Mutating a nanobody against an archaeal LysR-type HTH protein

The target was an HTH lysR-type domain-containing protein from Archaea, possibly a single domain of it.

Target sequence: MAKLVPRFKIWLENENGEYIIGAGAARILEAIEETNSLKEASKKLGISYKHAWSLIKRAEKAYEIRIVDTRRGGVEKGRTYITSEGRRLLRIFNELQKAVEETVEKKMEELV

Starting nanobody, numbered sequentially along the chain: EVQLVESGGGLVQAGGSLRLSCVASGIDVEFDELAWYRQPPGNERDWVATIFLKSIDYADSVKGRFTVSRDNAKNTLYLQMNSLEPEDTATYYCWDQDNDIWGQGTLVTVSS

Structure prediction before any mutation:
Amino acid sequence: MAKLVPRFKIWLENENGEYIIGAGAARILEAIEETNSLKEASKKLGISYKHAWSLIKRAEKAYEIRIVDTRRGGVEKGRTYITSEGRRLLRIFNELQKAVEETVEKKMEELV
Amino acid sequence: EVQLVESGGGLVQAGGSLRLSCVASGIDVEFDELAWYRQPPGNERDWVATIFLKSIDYADSVKGRFTVSRDNAKNTLYLQMNSLEPEDTATYYCWDQDNDIWGQGTLVTVSS
């Protein structure tokens, strides 16, 4: 009999049901925090710069915050820093992901 | 076991239209974050559009000419391409960002 392995997915929306952030955008923000560069973050994650930028801009528009600051020379060439509001959003997502994961694991153990 | 299969590519004259399909198995197109990318001959893959739930984003180069849609009953993602230009010549891929799975691609050639 095959083993059951639960899977789940979370994302956050604003109160109008507009998508803010999911796992993909969270990984991009983590990579920006590590590299201070959207270009290097997108290369690390195997996603195009334009695609990563669109995910960030969607989150900024939907949540009405500034998530990244771009330094001199435009978004494609300047360094990119995560803002304090961006770090807070990332923390919220990561803590929620962890809580759900732990709950799913515990409940699965109880049911089998 | 996740599999994406693109179809609908071909040769079309400039100004023409083409509809690409991406049939999915092992996932539910309704709930995954999906994207269209294209790779022009001799160039890197370039982002075209992303769809997640009700949210659709397009690259600036295709806005107003390309439309993404999906049919949940057929588990299929579509790309309607209108007003095609020779620079739209590329191999088009669908990508499941959640599973990091790419299709094999379908070639679109736009002749002048």
């Amino acid at each position: 009999m095959a083993k059951l392995v639960p899977r789940f997915k979370i994302w956050l929306e604003n109160e109008n049901g507009e998508y803010i952030i999911g796992a993909g955008a969270a990984r991009i923000l983590e990579a920006i925090e590590e590299t201070n560069s959207l270009k290097e973050a997108s290369k690390k994650l195997g996603i195009s710069y334009k695609h990563a930028w669109s995910l960030i801009k969607r989150a900024e528009k939907a949540y009405e915050i500034r998530i990244v600051d771009t330094r001199r020379g435009g978004v494609e060439k300047g360094r990119t820093y995560i803002t304090s509001e961006g770090r807070r959003l990332l923390r919220i997502f990561n803590e929620l992901q962890k809580a759900v994961e732990e709950t799913v694991e515990k409940k699965m153990e109880e049911l089998v | 076991e996740v599999q994406l299969v693109e179809s609908g590519g071909g040769l079309v004259q400039a100004g023409g239209s083409l509809r690409l399909s991406c049939v999915a198995s092992g996932i539910d197109v309704e709930f995954d974050e999906l994207a269209w990318y294209r790779q022009p001959p001799g160039n890197e893959r370039d982002w075209v559009a992303t769809i997640f739930l009700k949210s659709i984003d397009y690259a600036d180069s295709v806005k107003g000419r390309f439309t993404v849609s999906r049919d949940n009953a057929k588990n299929t993602l579509y790309l309607q391409m209108n007003s095609l230009e020779p620079e739209d010549t590329a191999t088009y891929y669908c990508w499941d960002q959640d599973n990091d799975i790419w299709g094999q691609g379908t070639l679109v050639t736009v002749s002048s």

All structures and effects described here came from computation, not from experiment.

We began with Ser55→Ile, which scored far below the starting design, our first template. Ser55, in CDR2, had hydrogen-bonded to the target's Arg58. Isoleucine's branched hydrocarbon side chain cannot do that, and the model found no reliable way to seat the nanobody.

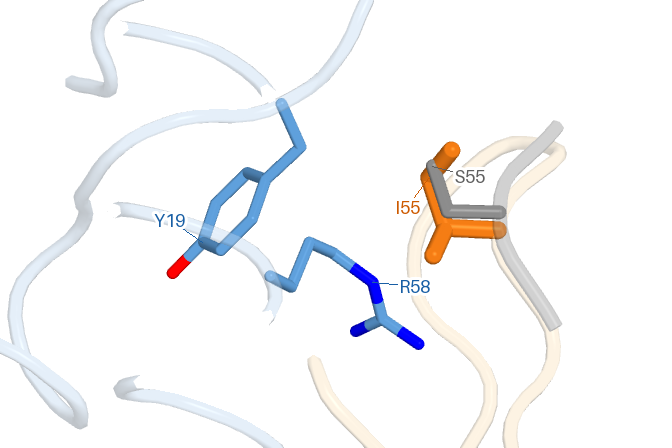
Ser55→Ile near target Tyr19 and Arg58, with the old side chain gray, the new one orange and target residues blue. Throughout, dashed lines are the polar contacts of just the one model drawn; some don't hold up in repeat predictions, and the text doesn't count them.

Val29→Ile, in CDR1, was predicted to be beneficial and became the template. Neither side chain kept steady contact with the target, although the binder's Ser55 now leaned against target Tyr19. The contacts did not really explain the gain.

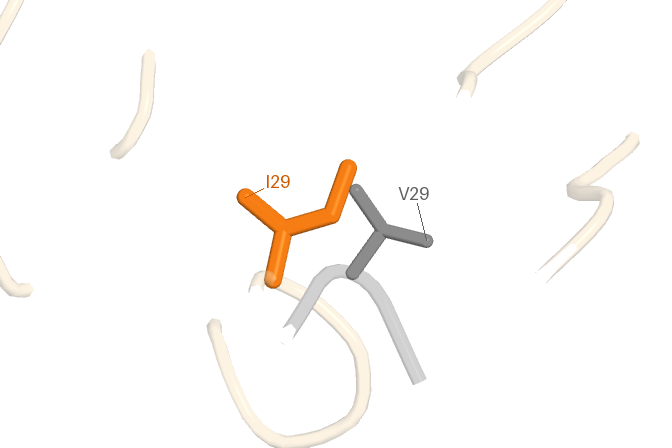
Val29→Ile, with no target residue close enough to be drawn.

Leu53→Pro, in CDR2, brought a predicted gain and was carried forward. Leucine had rested against the target's Trp11, and proline reached both Trp11 and Tyr19. The binder's Phe52 exchanged target Lys9 and Trp11 for Leu55 and Arg58, its Asp32 formed a salt bridge with Lys9, and its Ser55 left Tyr19. Proline's rigid ring may have settled the loop into a better fit.

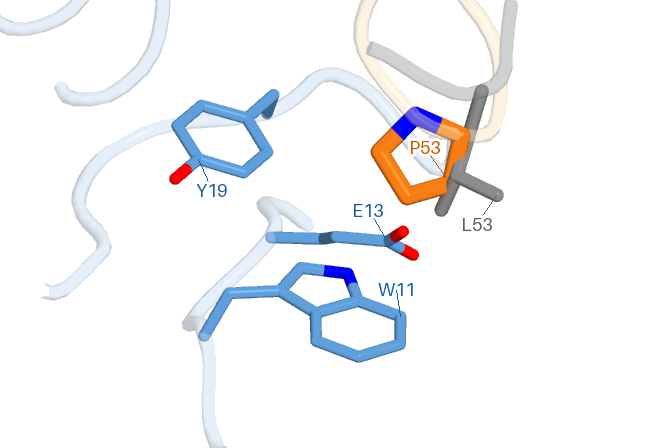
Leu53→Pro beside target Trp11, Glu13 and Tyr19.

Next door, Lys54→Arg was predicted to be neutral, so lysine stayed. Arginine lost lysine's packing against target Glu13 but preserved the salt bridge, suggesting that either positive side chain would serve.

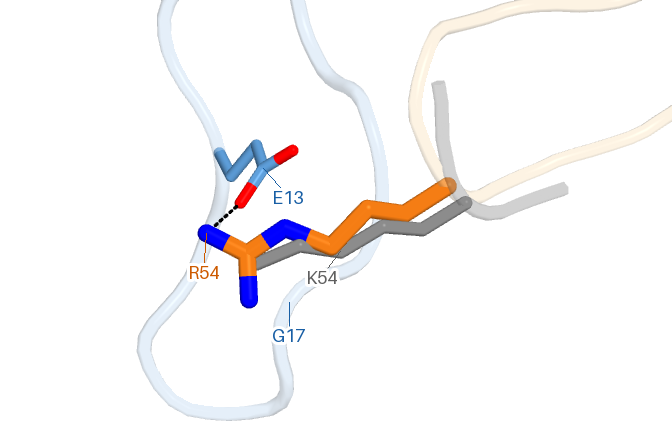
Lys54→Arg with target Glu13 and Gly17.

Asp57→Pro was strongly disfavored by the calculation. This CDR2 aspartate had lain against target Arg58 and paired with its charge, whereas the proline candidate had no dependable placement. Losing the charge, straining the backbone, or both could have been responsible.

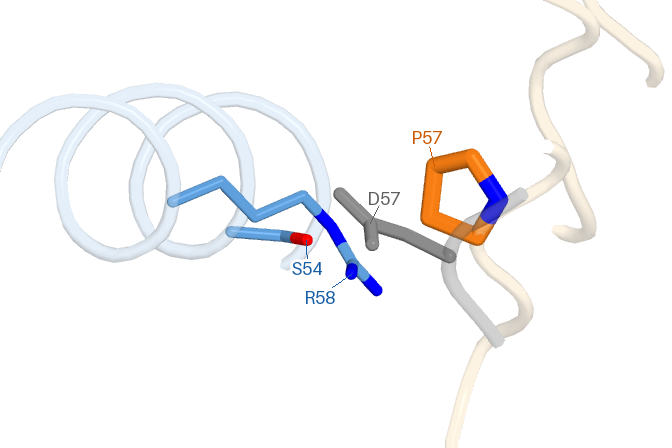
Asp57→Pro near target Ser54 and Arg58.

The candidate Glu33→Tyr + Ala35→Thr + Asp98→Gln scored far below the template. In CDR1, Glu33 had hydrogen-bonded to target Tyr19 and Ala35 had just grazed His51, while Asp98 in CDR3 had formed a salt bridge with Lys9. No convincing complex emerged, and the blame could not be assigned to one mutation.

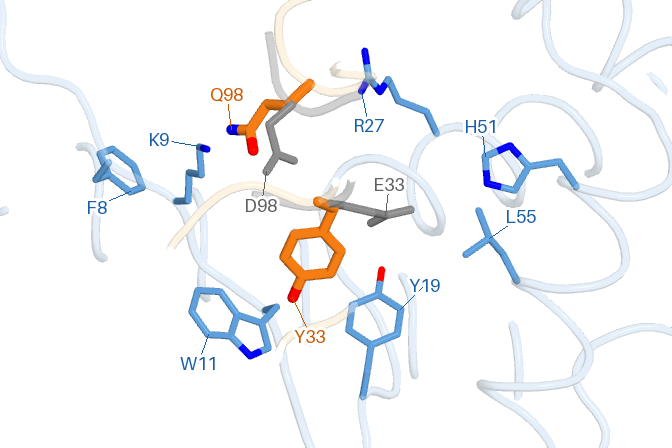
Glu33→Tyr and Asp98→Gln amid target residues including Lys9, Tyr19 and His51.

Ser55→Asn was more likely to bind, by the model, and became the template. Asparagine kept serine's hydrogen bond to target Arg58, packed against that residue, and added a hydrogen bond to the backbone of Tyr19. Its amide, which can both donate and accept, apparently reached a partner that the shorter serine could not.

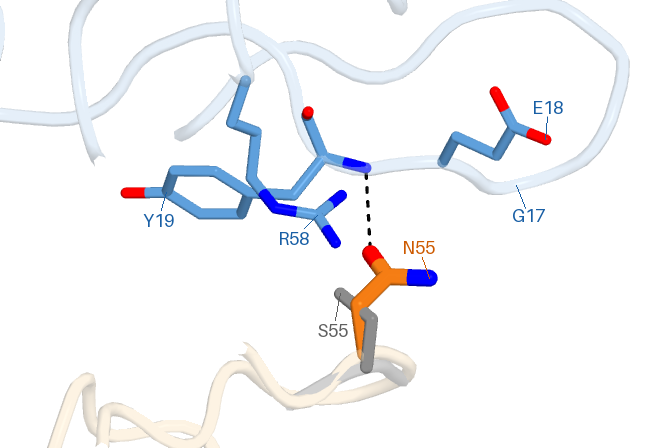
Ser55→Asn with target Gly17, Glu18, Tyr19 and Arg58.

Lys54→Gly gave a predicted loss. Lysine had lain along target Glu13 and Gly17, with a salt bridge to the glutamate, and glycine held no lasting contact. Together with the arginine result, this pointed to a need for a long, positive side chain.

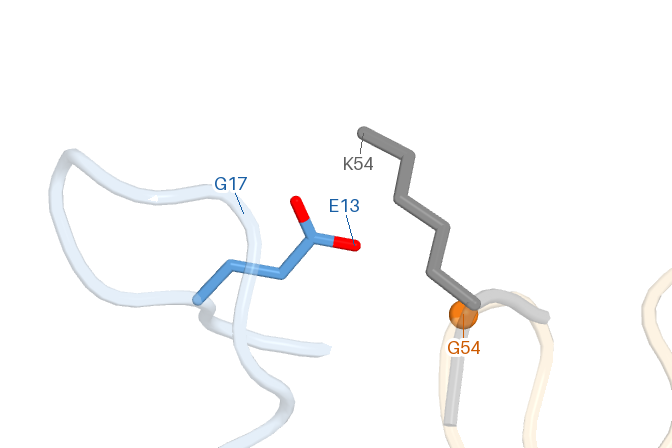
Lys54→Gly near target Glu13 and Gly17.

Phe31→Asp + Gln97→Met + Asp98→Phe scored above the template and replaced it. In CDR1, Asp31 rested on target Trp11 as phenylalanine had. In CDR3, Gln97 had only brushed Gly24, Arg27, His51 and Leu55 of the target; methionine nestled against Gly24, His51 and Leu55 and made a backbone hydrogen bond with Arg27. Phe98 gave up the salt bridge to Lys9 and packed against Lys9 and Ala23.

Elsewhere, the binder's Asp28 and Glu30 gained backbone hydrogen bonds with Lys9 and its Glu33 packed against Tyr19, while its Tyr37 and Asp57 stopped packing against Ser48 and Arg58, respectively. Better nonpolar packing by CDR3 was a plausible reason for the gain, but none of these mutations was tested alone.

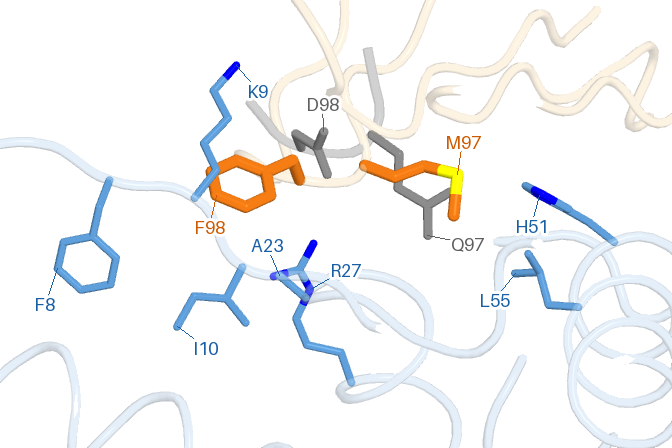
Gln97→Met and Asp98→Phe among target residues including Lys9, Ala23, Arg27, His51 and Leu55.

Phe52→Gly produced a large predicted loss. This CDR2 ring had packed against target Tyr19, Leu55 and Arg58, and glycine maintained no contact. The binder's Glu33 and Asn55 also lost their hydrogen bonds to the target backbone, and new contacts elsewhere, such as Asn99 with target Arg7, did not compensate. The ring probably both filled this space and supported its neighbors.

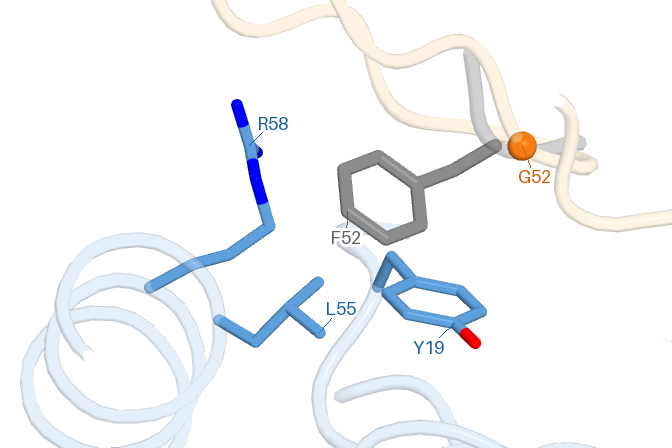
Phe52→Gly with target Tyr19, Leu55 and Arg58.

Glu33→Asp + Asp57→Arg + Asp100→Pro was far less likely to bind, by the model, which could not settle on a trustworthy arrangement. Glu33 had hydrogen-bonded to target Tyr19 and the Ala23 backbone, Asp57 had paired with Arg58, and Asp100 in CDR3 had rested against Arg27. A shorter reach at position 33 or charge repulsion at 57 might have hurt, though the mutations could not be separated.

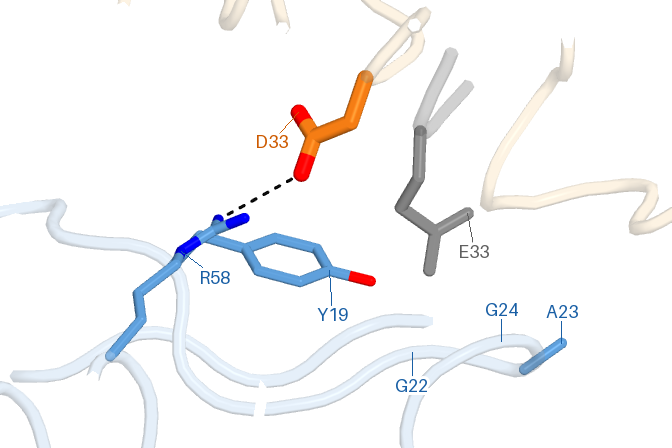
Glu33→Asp near target Tyr19, Gly22, Ala23, Gly24 and Arg58.

Asn55→Tyr was disfavored by the calculation. Tyrosine retained the hydrogen bonds to target Arg58 and the Tyr19 backbone, and even added packing against Tyr19. However, the binder's Glu33 lost its bond to the Ala23 backbone and its Lys54 no longer packed against Glu13, so the larger ring may have disturbed the surrounding fit.

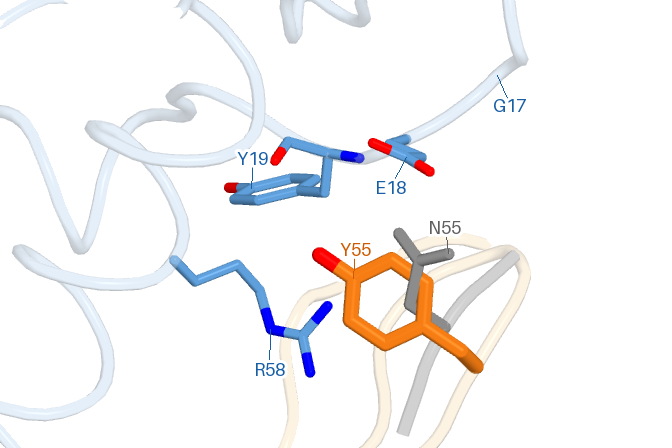
Asn55→Tyr with target Gly17, Glu18, Tyr19 and Arg58.

Asn55→Val scored below the template. Valine still touched target Arg58 but made none of asparagine's hydrogen bonds, and the link from binder Glu33 to target Ala23 disappeared. Across serine, isoleucine, asparagine, tyrosine and valine, the position seemed to prefer a compact, polar side chain.

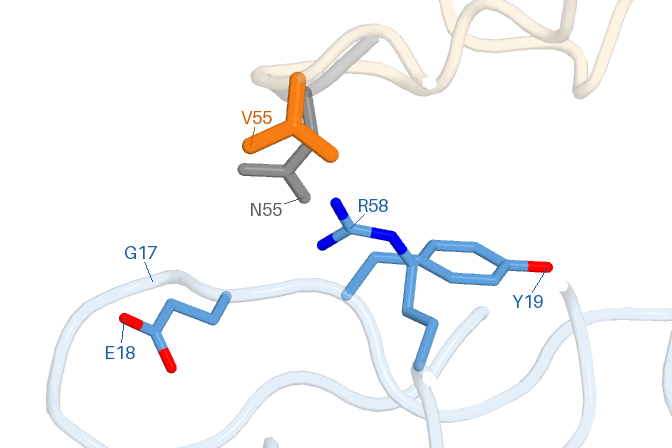
Asn55→Val with target Gly17, Glu18, Tyr19 and Arg58.

Asp57→Leu + Trp95→Tyr + Phe98→Leu was predicted to be strongly deleterious. Leu57 packed against target Ser54 and Arg58 in place of the salt bridge. In CDR3, Tyr95 kept tryptophan's contact with Ile47 but lost His51, and Leu98 kept Lys9 but lost Ala23. The binder's Glu33 also let go of Ala23. Each mutation removed something, so any of them could have contributed.

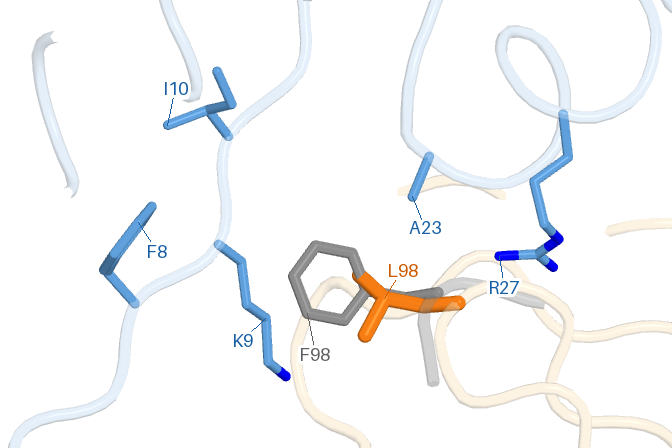
Phe98→Leu near target Phe8, Lys9, Ile10, Ala23 and Arg27.

Pro53→Ile scored far below the template. Proline had sat against target Trp11, but with isoleucine the docking became uncertain. Since leucine had earlier been tolerated, branching close to the backbone may have suited this loop poorly.

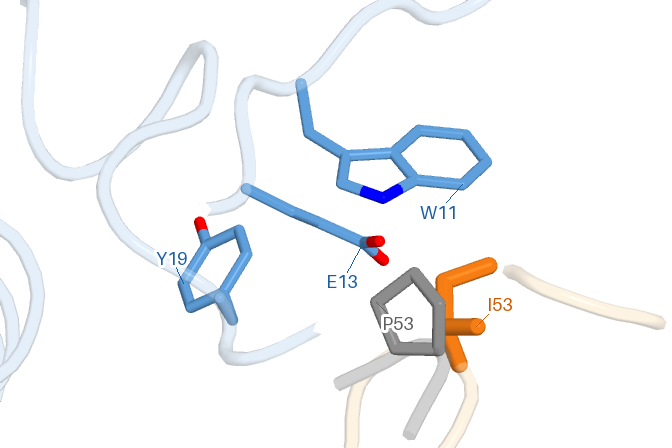
Pro53→Ile beside target Trp11, Glu13 and Tyr19.

Asp28→Ser, in CDR1, made no appreciable predicted difference, and aspartate stayed. Both residues formed a backbone hydrogen bond with target Lys9, which would explain why the side chain mattered little.

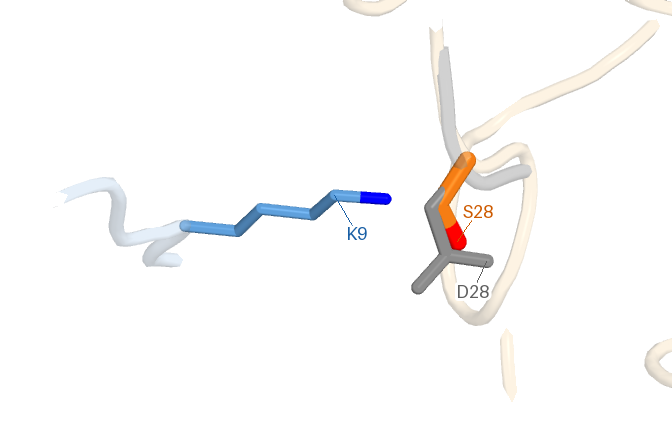
Asp28→Ser with target Lys9.

The best design therefore carried Val29→Ile + Phe31→Asp + Leu53→Pro + Ser55→Asn + Gln97→Met + Asp98→Phe. It scored far above the start, with a confidently modelled interface.

Final sequence: EVQLVESGGGLVQAGGSLRLSCVASGIDIEDDELAWYRQPPGNERDWVATIFPKNIDYADSVKGRFTVSRDNAKNTLYLQMNSLEPEDTATYYCWDMFNDIWGQGTLVTVSS

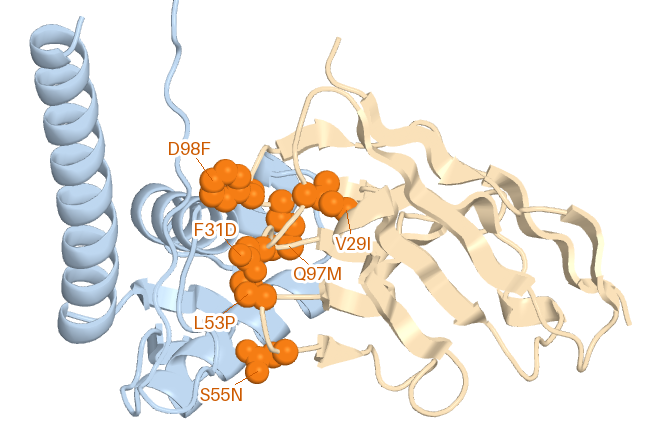
The whole final complex, with the target pale blue, the binder pale orange and side chains that differ from the start as orange spheres.

So what did this target want? The predictions most clearly favored a particular CDR2: an aromatic ring at 52 against target Tyr19, Leu55 and Arg58, proline at 53 on Trp11, a positive side chain at 54 for Glu13, asparagine at 55 between Tyr19 and Arg58, and aspartate at 57 opposite Arg58. They also favored isoleucine at 29 and, as a group, Asp31 with the nonpolar Met97 and Phe98.

The modelled interface further rested on the binder's Glu33 at target Tyr19, its Asp32 and CDR1 backbone at Lys9, its Asp46 at Lys50, and its Tyr37, Trp47, Thr50 and Trp95 around His51, although none of those side chains was changed on its own. The calculations argued against glycine at 52 or 54, isoleucine at 53, and branched nonpolar or bulky residues at 55. Every candidate that gave up Asp57 also fared far worse in the predictions, so that negative charge looked worth keeping.